Engineer: The target is a bacterial Sm domain-containing protein: MLKKQTLFDDFLRGLLEENADVSIFLINGVRLQGWLDAFDDQVIILKGDLMQLVFRHAVSTVVPNKNVAIPELSKGARV

The starting binder is an antibody Fv: VH: EVKLVESGGGLVKPGGSLKLSCAASGFTLSKFIMSWVRQTADKRLEWVASIDPMNEILYSGSVKGRFTISRDIARNILYLQMSSLRSEDTAMYYCARWRFINLAIDHWGQGTLVTVSS VL: DVVVTQTPLSLPVSLGDQASISCRSSEVLLDEYGNTYLEWYLQKPGQSPKLLIYKVSNRYPGVPDRFSGSGSGTDFTLKISRVEAEDLGVYYCFDVHDDSLKFGGGTKLEIK

Computed backbone of the complex, before any changes:
């Protein structure tokens, strides 16, 4: 819960908590825009003018429009 | 403004049940790790249960199997259903919001008192 | 389970004194990234607890700089450089090292 997570989960959780606007780039090149409404280990719910379910395995890049704070990770302790 | 308001506490006999509520305002409850923390008469604090945005739930060993944490996302309410209550469950029950950036509880409600007594 | 022990249980002081509160864990507090999530909370009389320090030594916004946290491994300390009347209450350390989540037993800061 608090500590069982990947860097990707950490990034998404920070975006979720801050209601950050993001671009999600899919592996097929499609760009989606919105903010995170929810996520789990398989999907992200992206909300904007439309609500979109995005499969995590289809994501190439997640780009916030502003820097988002996540818990600081020290070097050499990555899992 | 972030606010957490607990309710539903009261006097109950051992073996009884209560359902606590925590009304959240100023933030979307489902986007944060939310917990119940209790304080006994000797002022000790004990974590009770947590629920996270991925709907992962964790209970302390002392309440597992007897208590159920849940939430109504549409109404922005956190719940604690307590069953098979014991005298040692007597405490002030706080609703708590975590911030992921800190991994710390940044807001506590005022608490609701649960008294389990014969 | 991690056991967290606070000392002293009661700390009588005069206003303006320095105060020091100890928190000791039964295990070294490190996560897989090398971070230590050891926190300090203050509960003033008649109030709910409030966050003072997170991640050993970081003051939460609005917390006066007379509060400082330090330590590593198993030994952690909260220091108050000049105690004011508004600092009275019960101080708790809190271990977020694993999902078992353990508070120390509390330290009551009170006037002599």
């Amino acid at each position: 819960m608090l500590k069982k997570q990947t860097l990707f989960d950490d990034f998404l959780r920070g975006l979720l908590e801050e209601n950050a606007d993001v671009s999600i780039f899919l592996i097929n090149g499609v760009r989606l825009q919105g903010w995170l409404d929810a996520f789990d280990d398989q999907v992200i719910i992206l909300k904007g003018d439309l609500m979109q379910l995005v499969f995590r395995h289809a994501v190439s890049t997640v780009v916030p429009n502003k820097n988002v704070a996540i818990p600081e990770l020290s070097k050499g302790a990555r899992v | 403004e972030v606010k957490l308001v607990e309710s539903g506490g009261g006097l109950v006999k051992p073996g009884g049940s209560l359902k606590l509520s925590c009304a959240a305002s100023g933030f979307t409850l489902s986007k944060f790790i939310m917990s119940w923390v209790r304080q006994t008469a000797d002022k000790r604090l004990e974590w009770v249960a947590s629920i996270d945005p991925m709907n992962e739930i964790l209970y302390s060993g002392s309440v597992k199997g007897r208590f159920t944490i849940s939430r109504d996302i549409a109404r922005n309410i956190l719940y604690l259903q307590m069953s098979s209550l014991r005298s040692e469950d007597t405490a002030m029950y706080y609703c708590a919001r975590w911030r992921f950036i800190n991994l710390a509880i940044d807001h506590w409600g005022q608490g609701t008192l649960v008294t389990v007594s014969s | 389970d991690v056991v967290v022990t606070q000392t002293p249980l009661s700390l009588p002081v005069s206003l303006g004194d320095q105060a020091s509160i100890s928190c000791r864990s039964s295990e070294v507090l490190l996560d897989e990234y090398g971070n230590t999530y050891l926190e300090w909370y203050l509960q003033k009389p008649g109030q709910s607890p409030k966050l003072l320090i997170y991640k050993v030594s970081n003051r939460y916004p609005g917390v006066p700089d007379r509060f400082s946290g330090s330590g590593s491994g198993t030994d952690f300390t909260l220091k108050i450089s000049r105690v004011e009347a508004e600092d009275l209450g019960v101080y708790y350390c809190f271990d977020v090292h694993d999902d078992s989540l353990k508070f120390g037993g509390g330290t009551k800061l009170e006037i002599k």

Where does it sit?

Analyst: All structures and binding effects here are computed, so they may be plausible but none is measured. H: and L: mark the binder's heavy and light chains, each numbered sequentially, and unprefixed residues are the target's. The heavy loops cover a charged helix bearing Asp10, Arg13, Glu17 and Glu18, a strand around Asp37, and a loop around Pro71. Both chains also touch the target's N-terminus.

Engineer: Take H: glutamate 56 to leucine, H: leucine 103 to glutamate, L: glutamate 32 to tyrosine and L: histidine 97 to lysine.

Analyst: H:Glu56 grazes Met1, H:Leu103 grazes Leu2, L:Glu32 brushes Lys3, Arg78 and Val79, and L:His97 has no stable contact. The modelled interface deteriorates sharply, with no reliable placement of the antibody. Such faint contacts don't explain the loss.

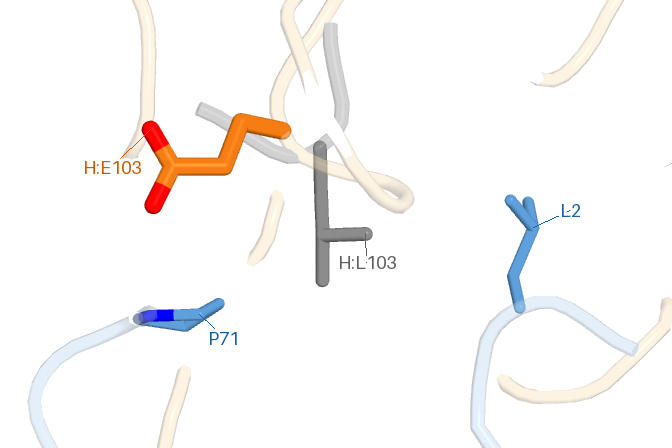
H: leucine 103 to glutamate, overlaid on the template's pose near Leu2 and Pro71, with the old side chain gray, the new one orange and target residues blue. Each close-up shows one of several predicted models, with close polar atoms joined by dashes; the description keeps to bonds found in a majority of the models.

Engineer: What about H: phenylalanine 32 to histidine, H: glutamate 56 to asparagine and H: phenylalanine 100 to isoleucine?

Analyst: H:Phe32 rests against Glu17, and H:Glu56 grazes Met1. H:Phe100 lies against Asp10, Arg13 and Pro71, its backbone hydrogen-bonded to Glu17. Again the modelled interface deteriorates badly, and the docking is uncertain. Branched isoleucine may be a poor substitute for a flat ring spanning helix and loop.

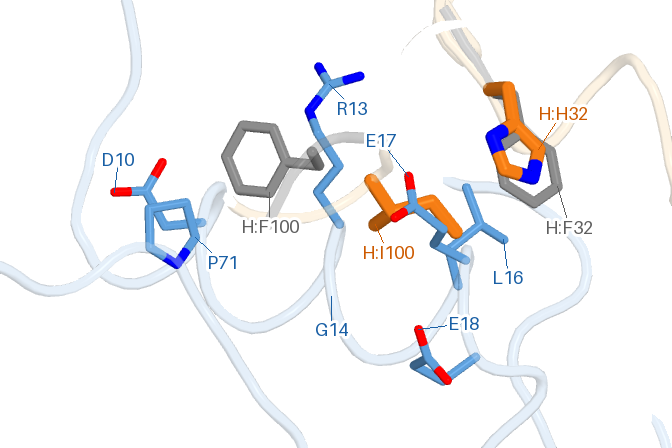
H: phenylalanine 100 to isoleucine and H: phenylalanine 32 to histidine, overlaid on the template's pose near Arg13, Glu17 and Pro71.

Engineer: And H: isoleucine 101 to leucine, L: tyrosine 33 to tryptophan and L: leucine 101 to lysine?

Analyst: The original residues touch Ala69 through Pro71, Leu73, and Leu2, respectively. This mutant's modelled interface deteriorates greatly, leaving no dependable pose. Lysine puts a charge where a nonpolar contact was, which may hurt, but the three effects can't be separated.

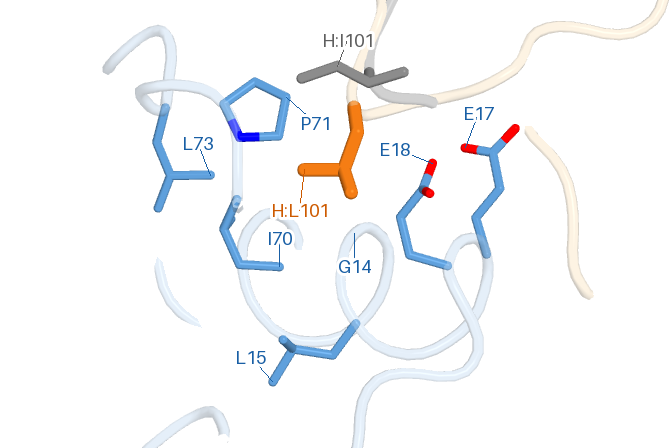
H: isoleucine 101 to leucine, near Glu17, Ile70 and Pro71.

Engineer: Suppose H: isoleucine 101 to leucine comes with H: aspartate 52 to serine, H: leucine 103 to proline and L: tyrosine 33 to glycine.

Analyst: H:Asp52 touches Met1 and forms a salt bridge with Arg13. The others meet the Pro71 loop, Leu73 and, faintly, Leu2. The modelled interface deteriorates severely, with no settled pose. Serine gives up the charge pair, glycine removes a ring, and proline restricts the backbone; any could contribute.

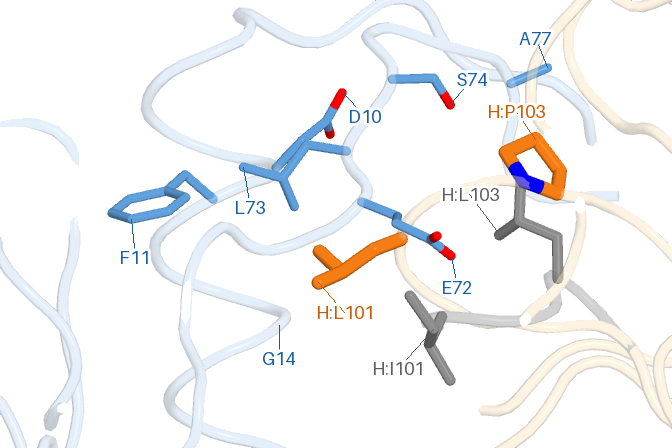
H: isoleucine 101 to leucine and H: leucine 103 to proline, near Asp10, Gly14 and Leu73.

Engineer: How about H: isoleucine 57 to tyrosine, H: phenylalanine 100 to tyrosine and L: asparagine 35 to serine?

Analyst: H:Phe100 spans helix and loop, while H:Ile57 and L:Asn35 only skim Met1 and Glu72. The modelled interface is essentially unchanged, so the template stays. H:Tyr100 keeps the ring's contacts, reaches Lys3 and hydrogen-bonds to Asp10, though H:Arg99 loses its packing against Glu17. The other two remain marginal. An aromatic replacement appears tolerated.

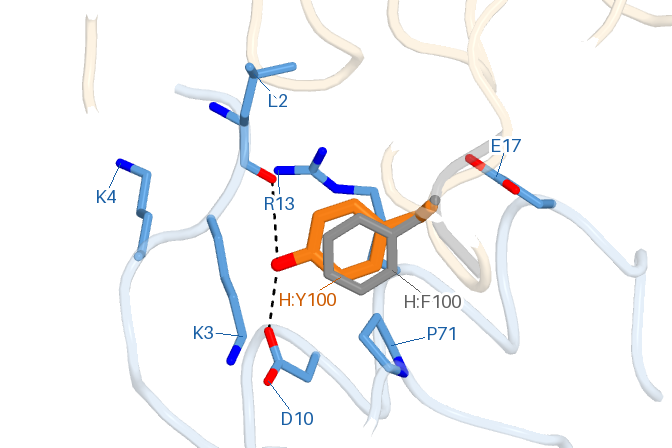
H: phenylalanine 100 to tyrosine, near Lys3, Asp10, Arg13 and Pro71.

Engineer: Consider H: phenylalanine 100 to methionine, L: glycine 34 to lysine and L: tyrosine 37 to histidine.

Analyst: Besides the ring between Arg13 and Pro71, this alters L:Gly34, which has no lasting contact, and L:Tyr37, which brushes Pro71 and Glu72. The modelled interface deteriorates steeply, and no trustworthy pose emerges. Methionine is hydrophobic but flexible, so ring shape may matter.

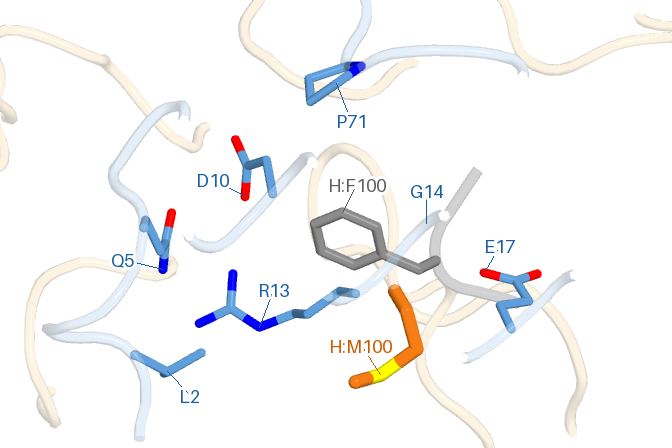
H: phenylalanine 100 to methionine, near Asp10, Arg13 and Pro71.

Engineer: What of H: aspartate 52 to asparagine, H: isoleucine 57 to valine and H: phenylalanine 100 to arginine?

Analyst: H:Asp52 and H:Phe100 both engage Arg13, and H:Ile57 skims Met1. Here the modelled interface deteriorates heavily, without a credible placement. Removing a negative charge and adding a positive one beside Arg13 plausibly turns attraction into repulsion.

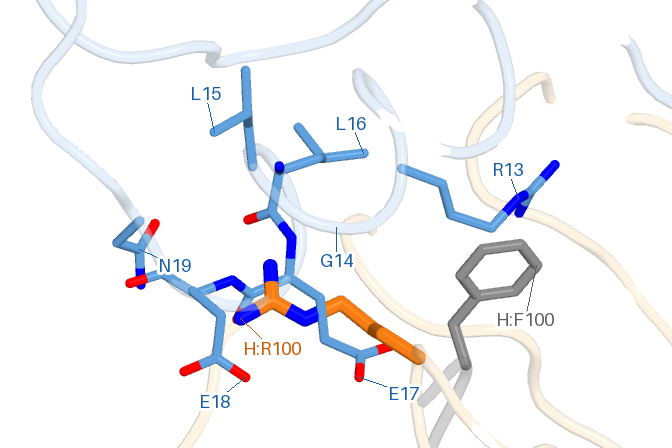
H: phenylalanine 100 to arginine, overlaid on the template's pose near Arg13 and Glu17.

Engineer: And H: leucine 103 to tyrosine with L: aspartate 31 to asparagine?

Analyst: H:Leu103 hardly reaches Leu2, and L:Asp31 lies against Lys3. The modelled interface clearly improves, and this mutant becomes the template. The pose shifts, with H:Tyr103 against Pro71. L:Asn31 and L:Asn35 hydrogen-bond to Glu72, which L:Tyr33 now touches too. Some N-terminal contacts go, though H:Leu58 gains Leu2. A neutral amide probably suits Glu72 better than another acid, and tyrosine offers proline a broad face, but neither mutation is tested alone.

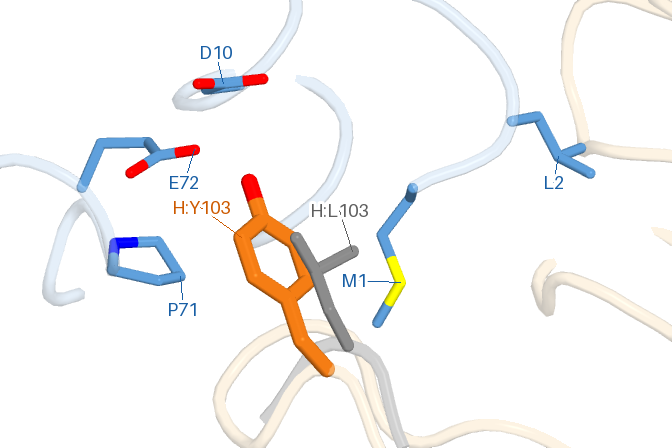
H: leucine 103 to tyrosine, near Leu2, Pro71 and Glu72.

Engineer: On that template, take H: proline 53 to valine, H: isoleucine 101 to leucine and L: aspartate 99 to glutamate.

Analyst: H:Pro53 touches Leu16, H:Ile101 touches Ala69 and Pro71, and L:Asp99 now has no stable partner. The modelled interface improves plainly, and all three carry forward. H:Val53 contacts both Leu16 and Phe39, likely covering that hydrophobic patch better. H:Leu101 meets Glu18 and Val68, with a backbone hydrogen bond to Glu17, while L:Glu99 stays free. Leucine's earlier poor showings may therefore reflect its companion mutations or the older template.

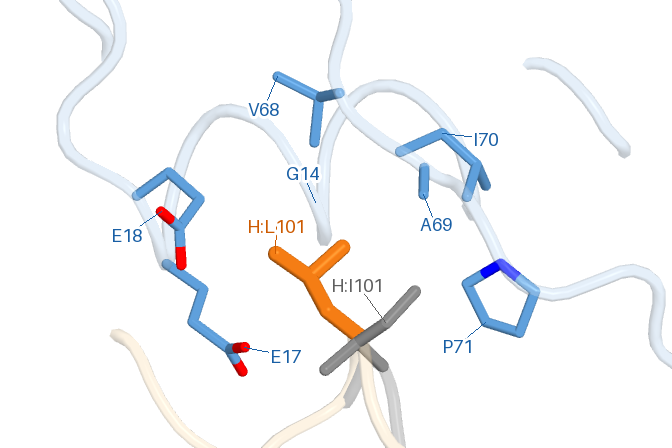
H: isoleucine 101 to leucine, near Glu17, Glu18 and Val68.

Engineer: What follows from H: phenylalanine 32 to arginine and H: leucine 101 to threonine?

Analyst: Both original residues engage Glu17, and H:Leu101 also contacts Glu18 and Val68. The modelled interface deteriorates drastically, and the pose becomes unreliable. Arginine near glutamate looks attractive, but may not replace the ring's packing, and threonine may be too short to reach Val68.

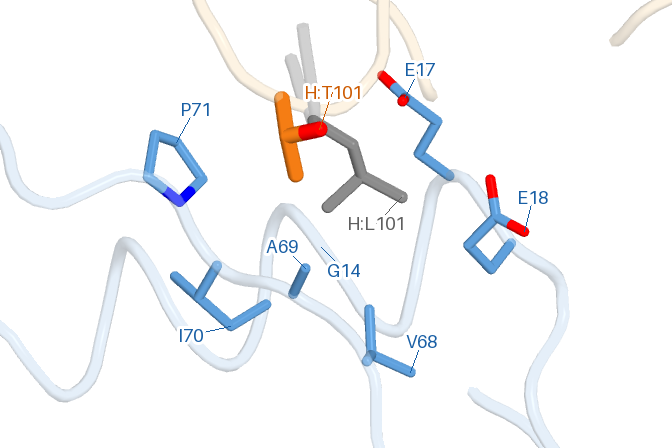
H: leucine 101 to threonine, overlaid on the template's pose near Glu17, Glu18 and Val68.

Engineer: How about H: aspartate 52 to phenylalanine with L: serine 100 to threonine?

Analyst: H:Asp52 pairs with Arg13, while L:Ser100 makes no consistent contact. The modelled interface deteriorates by a wide margin, with no convincing pose. As with serine and asparagine at H:52, the lost salt bridge is the likeliest cause.

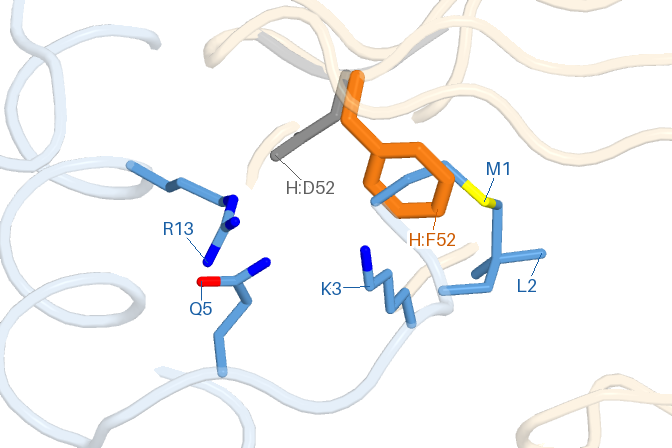
H: aspartate 52 to phenylalanine, overlaid on the template's pose near Met1 and Arg13.

Engineer: Take H: glutamate 56 to aspartate, H: tryptophan 98 to lysine, H: asparagine 102 to isoleucine and L: leucine 101 to phenylalanine.

Analyst: H:Glu56 now lies against Lys3, H:Trp98 grazes Glu17, and the other two have no regular contact. The modelled interface improves greatly, making this the template. The pose shifts, and H:Ile33, H:Ser50 and H:Leu58 trade Met1 for Val79. H:Lys98 touches Val79 and hydrogen-bonds to its backbone, and L:Phe101 also presses against it. H:Asp56 only brushes Arg13 and Val79, and H:Ile102 stays free. Val79 ends the sequence shown, so a hydrophobic pocket with a positive hydrogen-bond donor plausibly suits it, though the four mutations share the credit.

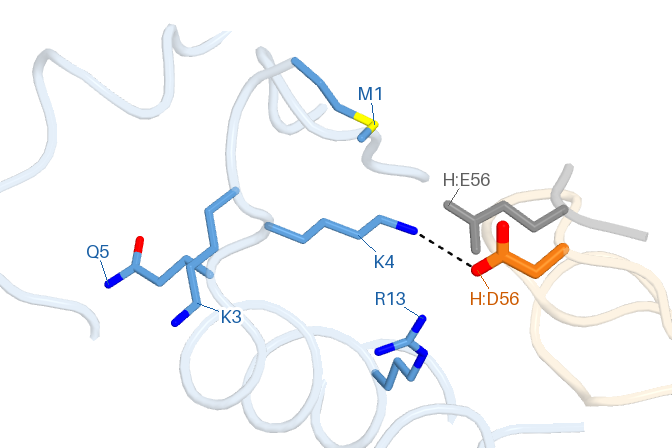
H: glutamate 56 to aspartate, near Met1, Lys3 and Arg13.

Engineer: What about H: arginine 99 to valine, H: phenylalanine 100 to threonine, L: tyrosine 37 to phenylalanine and L: phenylalanine 101 to histidine?

Analyst: H:Arg99 forms salt bridges with Glu17 and Glu18, and H:Phe100 now extends from the helix to Leu73 and Arg78. L:Tyr37 touches Leu73 and hydrogen-bonds to Glu72's backbone, while L:Phe101 meets Val79. The modelled interface deteriorates markedly. In a shifted pose, the salt bridges and the tyrosine's bond vanish, H:Thr100 covers less, and H:Lys98 releases Val79. New hydrogen bonds, including H:Thr100 to Glu17 and L:His101 to Val79's backbone, apparently can't compensate.

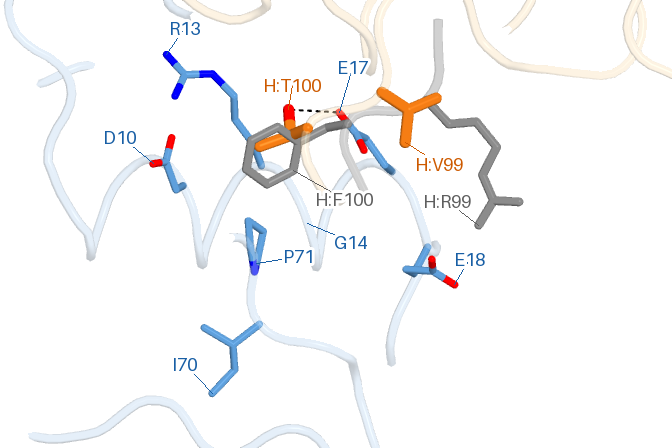
H: phenylalanine 100 to threonine and H: arginine 99 to valine, near Arg13, Glu17 and Glu18.

Engineer: And H: isoleucine 33 to leucine, H: leucine 58 to methionine and H: arginine 99 to tyrosine?

Analyst: The first two flank Val79, and the arginine pairs with Glu17 and Glu18. The modelled interface deteriorates sharply, with no firm pose. Tyrosine, like valine, cannot offset those negative charges, and reshaping the Val79 pocket may add to the cost.

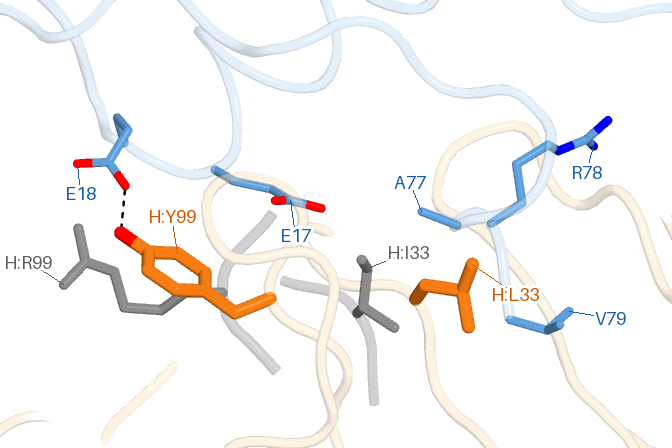
H: arginine 99 to tyrosine and H: isoleucine 33 to leucine, near Glu17, Glu18 and Val79.

Engineer: Consider H: phenylalanine 100 to leucine with L: phenylalanine 101 to tryptophan.

Analyst: The heavy-chain ring lies between the helix and the Pro71 loop, and the light-chain ring touches Val79. The modelled interface deteriorates badly, and the placement is doubtful. Leucine fits the pattern of nonaromatic residues faring poorly at H:100, though tryptophan could also crowd Val79.

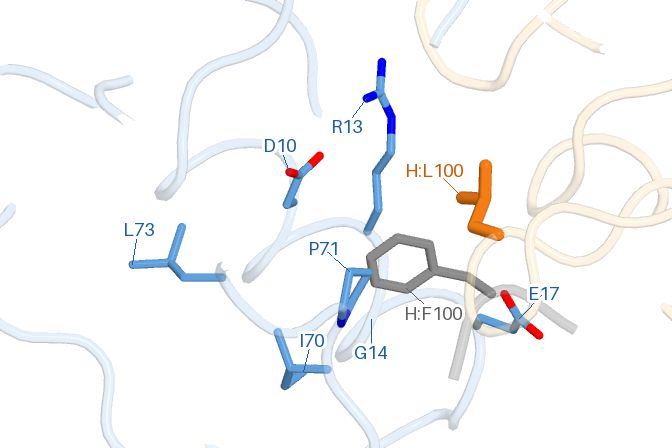
H: phenylalanine 100 to leucine, near Arg13, Pro71 and Leu73.

Engineer: What about H: leucine 101 to glycine with H: tyrosine 103 to leucine?

Analyst: H:Leu101 contacts Gly14, Glu17, Glu18 and Val68. H:Tyr103 touches Leu73 and Val79, hydrogen-bonding to the latter's backbone. The modelled interface deteriorates substantially. H:Gly101 retains only the backbone bond to Glu17, and H:Leu103 merely skims Glu72. H:Leu58 and H:Lys98 also lose packing against Val79, suggesting that the larger side chains help hold the pocket together.

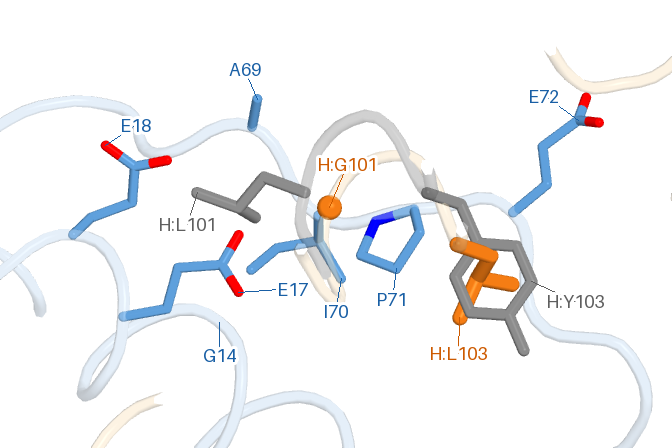
H: leucine 101 to glycine and H: tyrosine 103 to leucine, near Glu17, Glu18 and Glu72.

Engineer: Which design comes out best, and what does this target want?

Analyst: The template that introduced H:Lys98 is best, with a confidently predicted interface far better than the start's. It also carries H:Val53, H:Asp56, H:Leu101, H:Ile102, H:Tyr103, L:Asn31, L:Glu99 and L:Phe101. Its sequence is: VH: EVKLVESGGGLVKPGGSLKLSCAASGFTLSKFIMSWVRQTADKRLEWVASIDVMNDILYSGSVKGRFTISRDIARNILYLQMSSLRSEDTAMYYCARKRFLIYAIDHWGQGTLVTVSS VL: DVVVTQTPLSLPVSLGDQASISCRSSEVLLNEYGNTYLEWYLQKPGQSPKLLIYKVSNRYPGVPDRFSGSGSGTDFTLKISRVEAEDLGVYYCFDVHDESFKFGGGTKLEIK

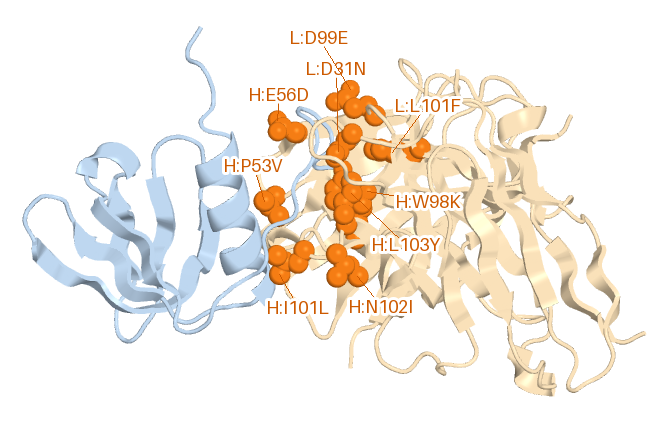
The whole final complex, with the target pale blue, the binder pale orange and side chains that differ from the start as orange spheres.

Analyst: The predictions favor matched charges along the helix: H:Asp52 for Arg13, and H:Arg99 for Glu17 and Glu18. Between helix and loop they favor an aromatic ring at H:100 and a sizeable aliphatic residue at H:101. Leu16 and Phe39 suit a small hydrophobic residue at H:53, beside H:Met54 and H:Lys31, which reach the neighboring strand. Glu72 suits neutral hydrogen-bond donors at L:31, L:35 and L:37. Val79 suits hydrophobic walls from H:Ile33, H:Leu58 and L:Phe101, with H:Lys98 and H:Tyr103 bonding to its backbone.

They argue against neutralizing H:52 or H:99, removing the ring at H:100, or shrinking H:101 and H:103. Because every mutant combines mutations, each of these preferences remains an inference.